Q: The target is a ubiquitin-related domain-containing protein from Cantharellus anzutake, possibly just one domain of it.

Target sequence: MRIILKTSGWSQNVQVDPNFTVNDLKRRVHFRTGIPPDEQRFLFDNNMLQDDCSLLSDYHIQDQSILYLLRRRIVPSDWWLHSP

Starting minibinder: SSEKAKVLKLIKKYYRKLKKKFPGLMVDEALFAVYEALVKKEGISSSLVASVIKMILDEEDPEAFLEELAEEDEDDD

Predicted structure:
């Protein structure tokens, strides 16, 4: 099946299998985009895909589903603790 | 709804703070860091924050959208 991977400024179709785990998806996207799996975070519907071992079908991801890709960068975990 | 509007204002506020500290972050990187902050610090529902981030990414120019309204929100110190 093909999903639509969307982020700020670009989108692309990615060939996947309903029996992929989220980790399998991250490996496929790594080949397509160069983004390391550890940096990839996906939104589908209103859910962040949190379990790398879950199947795409467990999230009801199907042909032509739109997944939003965010990217985790290493920032201090307390970056929001700041007074002006 | 008004809950999404409140979350959007918070996303813009945190986005502005983050970009001042880390001006080289791309929008998708900044939005994930803001997502974590809102869920972990503010205790906002993960699904609610995700829904607003999705709305932002559906904008024609997400970065311009985030920056325009952030300037309008600067009056709140």

A: The structures and binding changes described here are a computational model's predictions, not observations.

Q: The first mutant has Y35->H and S51->N. Binder Y35 rests on target M48, while S51 only grazes target N46. What happens?

A: It is a much poorer predicted binder than the start. H35 still meets M48 and N51 hydrogen-bonds to N46, but binder V27 and I53 lose their packing. The smaller, more polar histidine may cover methionine less well.

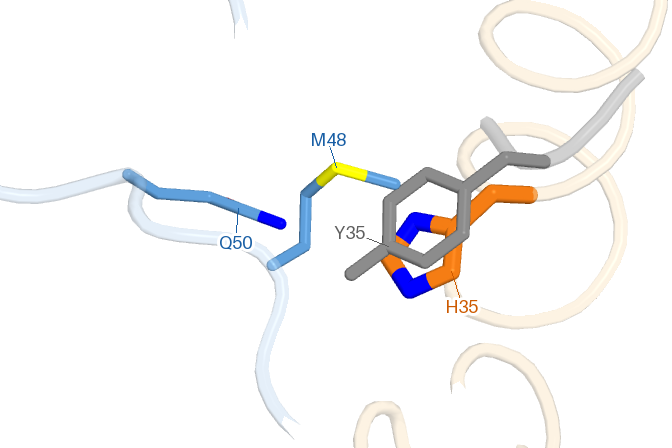
Y35->H beside target M48 and Q50, with the old side chain gray, the new one orange and target residues blue. Here and below, any dashes link polar atoms that lie close in one sampled model; some don't hold up in repeat predictions, and the text doesn't count them.

Q: What about F32->L with S47->A? Binder F32 sits among target R41, M48, L70 and R72, and S47 brushes N46.

A: The pair is expected to hurt. L32 keeps the same neighbours, but binder E29 loses its salt bridge to target R73. A flat ring probably fills this site better than leucine.

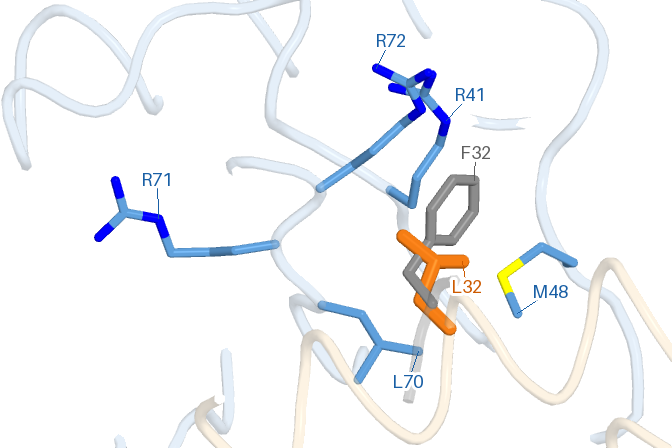
F32->L amid target R41, M48, L70, R71 and R72.

Q: Next come E29->D and A50->E. Binder E29 lies against target R71 and pairs with R73; A50 touches L43 and N46.

A: This mutant is far inferior by the score. D29 keeps the salt bridge but loses the packing, while E50 hydrogen-bonds to the target backbone at N47 and M48. Shorter reach at 29, or a charge beside greasy L43, may outweigh those bonds.

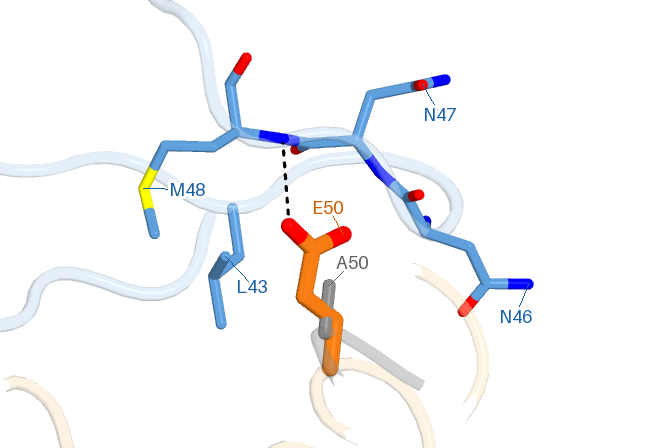
A50->E with target L43, N46, N47 and M48.

Q: And L18->F with Y35->F? Binder L18 contacts target W79, and Y35 contacts M48.

A: That gives a poorer predicted binder. Both phenylalanines keep those partners, so the local contacts don't explain it. Elsewhere, binder D28 loses its backbone bond to target R71, and I53 leaves L70.

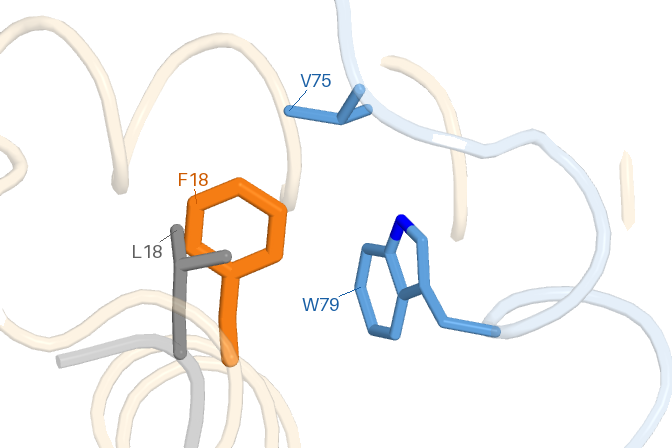
L18->F near target V75 and W79.

Q: Binder K41 leans on target W80, and L57 on S8 and Y68. How do K41->E and L57->D fare?

A: They are expected to hurt. E41 stays on W80, and D57 hydrogen-bonds to S8 while still touching Y68. Both put negative charge beside an aromatic ring, probably a worse match than leucine or lysine.

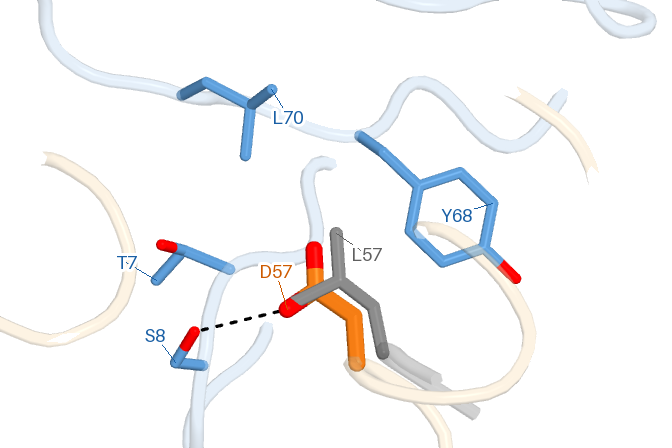
L57->D with target T7, S8, Y68 and L70.

Q: Now take A37->E and A50->V. Binder A37 touches target W79 and W80, and A50 faces L43 and N46.

A: The score is about level, so the start remains the best design so far. E37 finds no stable partner, while V50 adds contact with target N47. A loss and a gain might cancel, or both might matter little.

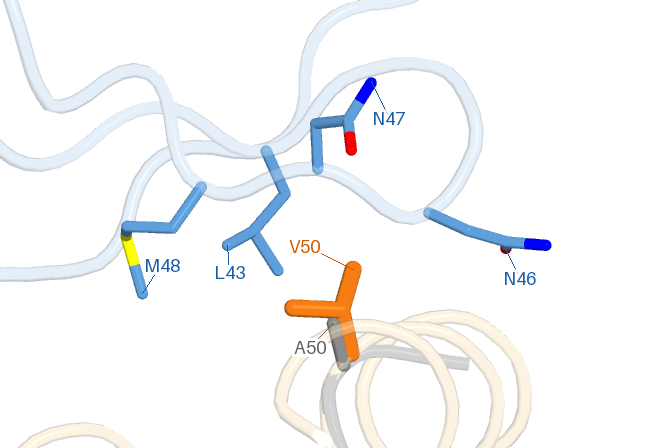
A50->V beside target L43, N46, N47 and M48.

Q: What of L25->F and E29->R? Binder L25, in a loop, packs against target R73, the salt-bridge partner of E29.

A: It is a far poorer predicted binder, and the model cannot place it reliably, so its contacts are unknown. An arginine facing target R71 and R73 would plausibly be repelled.

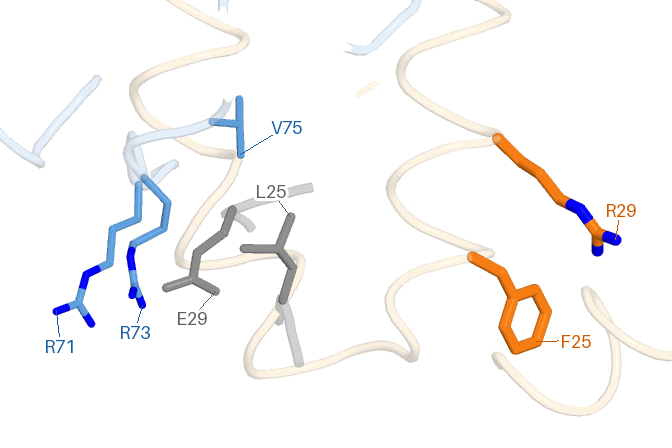
E29->R and L25->F, overlaid on the earlier design's pose, with target R71, R73 and V75.

Q: Consider K17->R and A37->Y. Binder K17, on the first helix, hardly reaches target W79; A37, on the second, meets W79 and W80.

A: This mutant is superior by the score and becomes the best design so far, so both swaps carry forward. R17 hydrogen-bonds to the backbone of target W80 and lies along W80, L81 and H82, while Y37 packs against both tryptophans. Broad, flat groups probably suit this aromatic stretch, though neither swap can be credited alone.

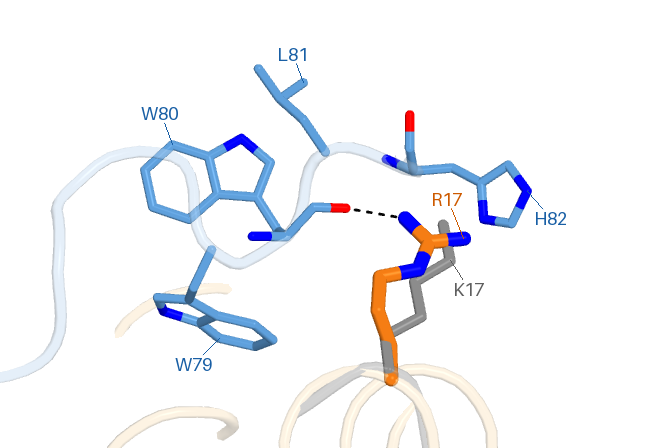
K17->R with target W79, W80, L81 and H82.

Q: On that design, what do E29->R and L57->R do? Binder E29 pairs with target R73, and L57 contacts S8 and Y68.

A: They are expected to hurt badly, and no trustworthy bound arrangement emerges. Both mutants with R29 behave this way, which suggests charge repulsion, although R57 may contribute.

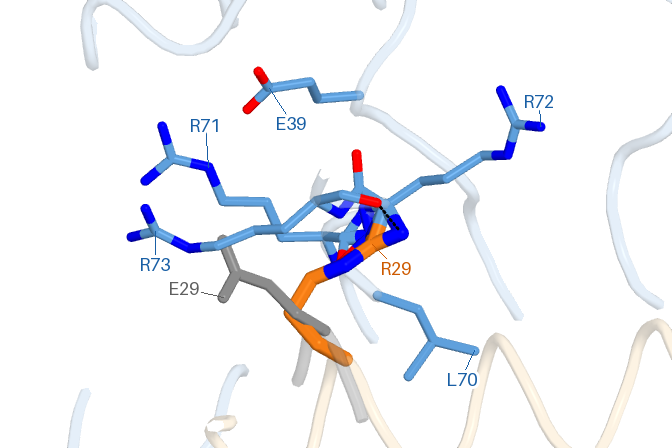
E29->R near target E39, L70, R71, R72 and R73.

Q: How about V27->D with E29->D? Binder V27 rests on target S8, and E29 spans R71 and R73.

A: The result is greatly inferior by the score. D27 scarcely reaches S8, and D29 holds R73 but not R71. Both mutants with D29 lose that R71 contact, so length seems to matter as well as charge.

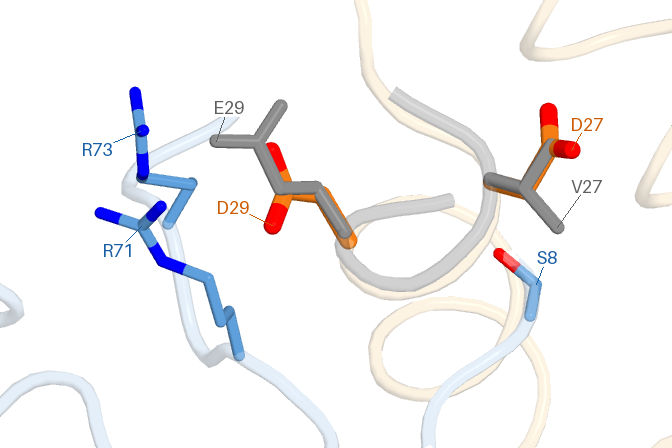
E29->D and V27->D with target S8, R71 and R73.

Q: F22->Y and F32->Y each add a hydroxyl. Binder F22 touches target P76, and F32 lies among R41, M48, L70 and R72. What follows?

A: Predicted binding is essentially unchanged, and neither swap is kept. Both rings retain their neighbours, and Y32 hydrogen-bonds to R41. Losses elsewhere, including binder I53 against target L70, may offset that bond.

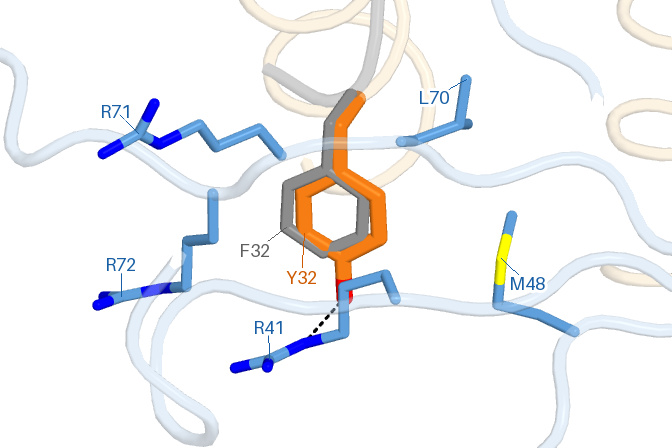
F32->Y among target R41, M48, L70, R71 and R72.

Q: What about L31->P and K54->R? Binder L31, in the second helix, skims target L70; K54 hydrogen-bonds to N46 and rests on Y68.

A: This is a much poorer predicted binder. R54 keeps Y68 but bonds to the backbone of target D45 instead, and binder Y14 and R17 lose W80. Proline lacks the backbone hydrogen a helix needs, so it may distort the binding face.

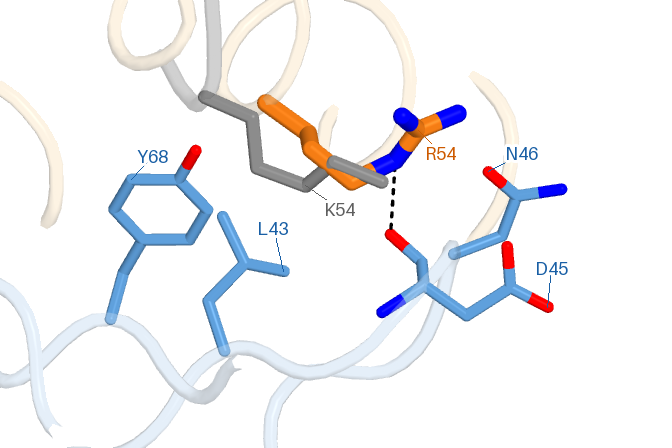
K54->R with target L43, D45, N46 and Y68.

Q: Binder Y37 covers target W79 and W80, and L57 meets S8 and Y68. How do Y37->V and L57->M compare?

A: They are expected to make little difference and are not adopted. V37 still touches both tryptophans, and M57 contacts target T7, Y68 and L70. Both positions appear to accept other hydrophobic side chains.

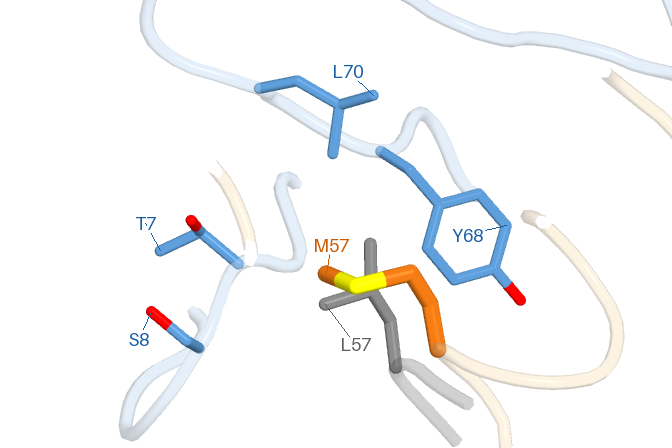
L57->M beside target T7, S8, Y68 and L70.

Q: Then A50->H and K54->W, on the third helix? Binder A50 sits against target L43 and N46, and K54 against N46 and Y68.

A: By the score, this is far inferior. H50 adds target M48, and W54 spreads over L43, F44, D45, I66 and Y68 without the bond to N46. Binder I53, L57 and D58 all lose packing, as though the bulky rings prop the helix away.

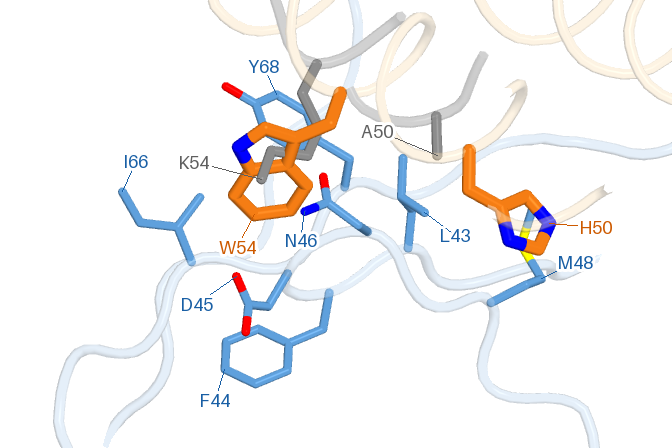
K54->W and A50->H with target L43, F44, D45, N46, M48, I66 and Y68.

Q: Suppose F32->Y comes with Y37->E. Binder F32 occupies the site by target R41 and M48, and Y37 lies on W79 and W80.

A: That is expected to hurt. Y32 again bonds to R41, but E37 loses W79, and binder R17 lets go of W80. Since Y32 was tolerated earlier, the glutamate is the likelier cause.

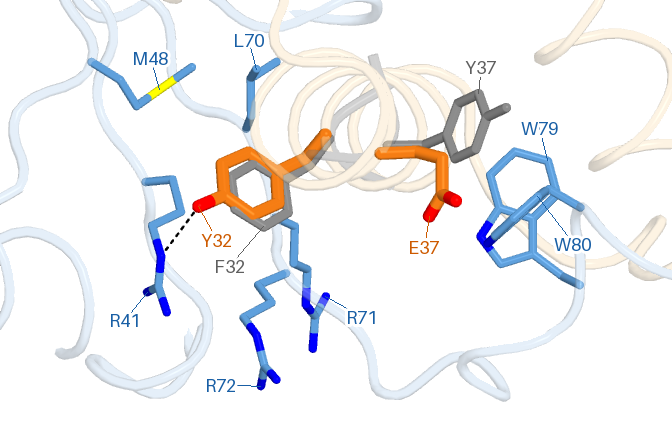
F32->Y and Y37->E with target R41, M48, L70, R71, R72, W79 and W80.

Q: And F32->Y with A50->V? Binder F32 contacts target R41, M48, L70 and R72, while A50 contacts L43 and N46.

A: This is a better predicted binder and becomes the best design so far, with both swaps kept. Y32 adds its bond to R41, V50 reaches target N47, and binder S47 settles onto N46. Modest additions that preserve existing packing seem to fit here. Each swap appeared earlier in a neutral pair, so the credit can't be divided.

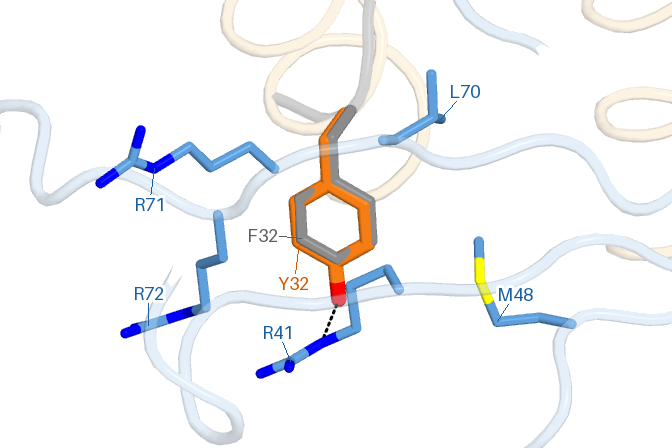
F32->Y surrounded by target R41, M48, L70, R71 and R72.

Q: From there, what do D28->N and K41->R do? Binder D28 packs against target L70, and K41 against W80.

A: The mutant ties by the score, and the best design so far stands. Both contacts persist, and the backbone of N28 bonds to that of target R71. These conservative swaps probably leave the interface much as it was.

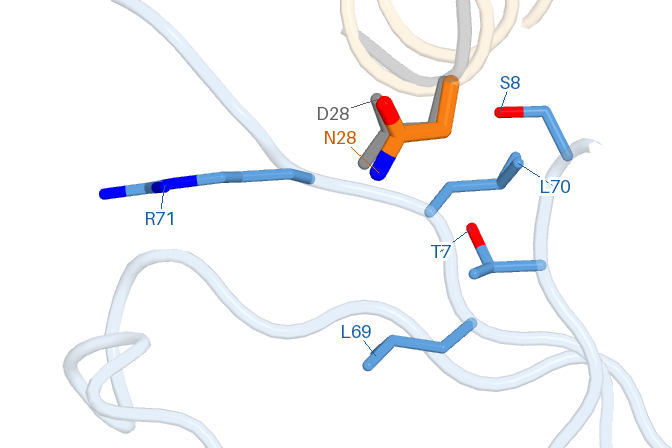
D28->N with target T7, S8, L69, L70 and R71.

Q: What if D28->N is paired with Y37->E? Binder D28 touches target L70, and Y37 touches W79 and W80.

A: It is a poorer predicted binder. N28 bonds to target T7 and the R71 backbone, and E37 keeps both tryptophans and bonds to W80, while binder K21 loses its bond to the L81 backbone. With N28 tolerated before, glutamate again looks like a poor substitute for tyrosine's nonpolar surface.

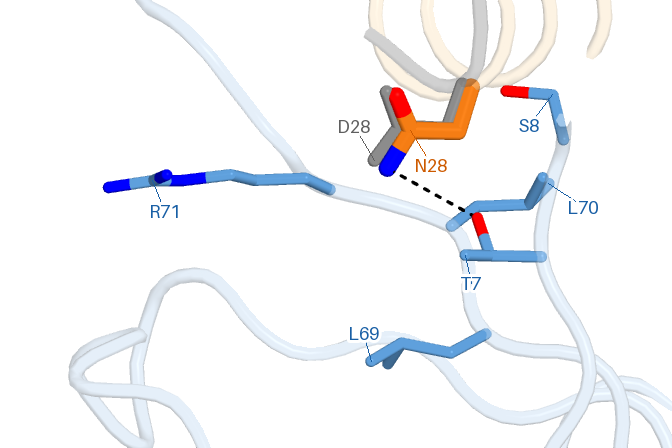
D28->N near target T7, S8, L69, L70 and R71.

Q: Which design comes out best overall?

A: The one carrying K17->R, F32->Y, A37->Y and A50->V, a better predicted binder than the start, with a confidently modelled interface.

Final sequence: SSEKAKVLKLIKKYYRRLKKKFPGLMVDEALYAVYEYLVKKEGISSSLVVSVIKMILDEEDPEAFLEELAEEDEDDD

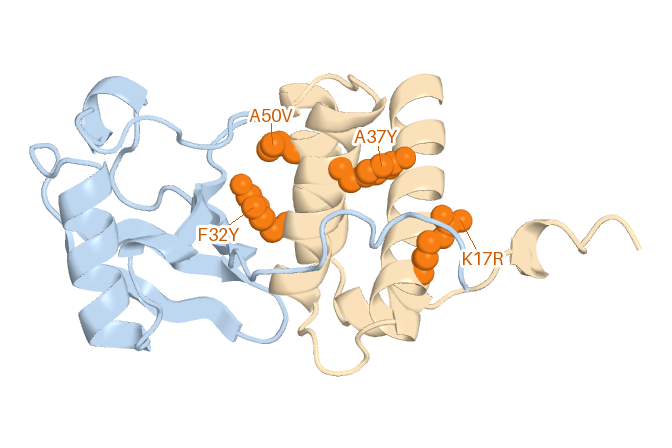
The whole final complex, with the target pale blue, the binder pale orange and side chains that differ from the start as orange spheres.

Q: What does this target want from a binder?

A: The predictions favor covering target W79 and W80 with hydrophobic and long basic side chains: binder Y14, R17, L18, K21, V34, Y37 and K41. Valine also appears acceptable at 37. In the middle, they favor glutamate at binder 29 against target R71 and R73, an aromatic ring at 32, ideally tyrosine to reach target R41, and Y35 left on target M48.

Along target L43, L70 and Y68, they favor valine at binder 50, I53, and leucine or methionine at 57. Binder K54 and D58 supply polar links to target N46 and K6.

Since the swaps came in pairs, the warnings are inferences. The predictions argue against shortening binder E29 or reversing its charge, replacing binder V27, Y37, A50 or L57 with acids, putting proline in the second helix, and crowding binder positions 50 and 54 with rings. A new hydrogen bond often fails to improve predicted binding when packing is lost elsewhere.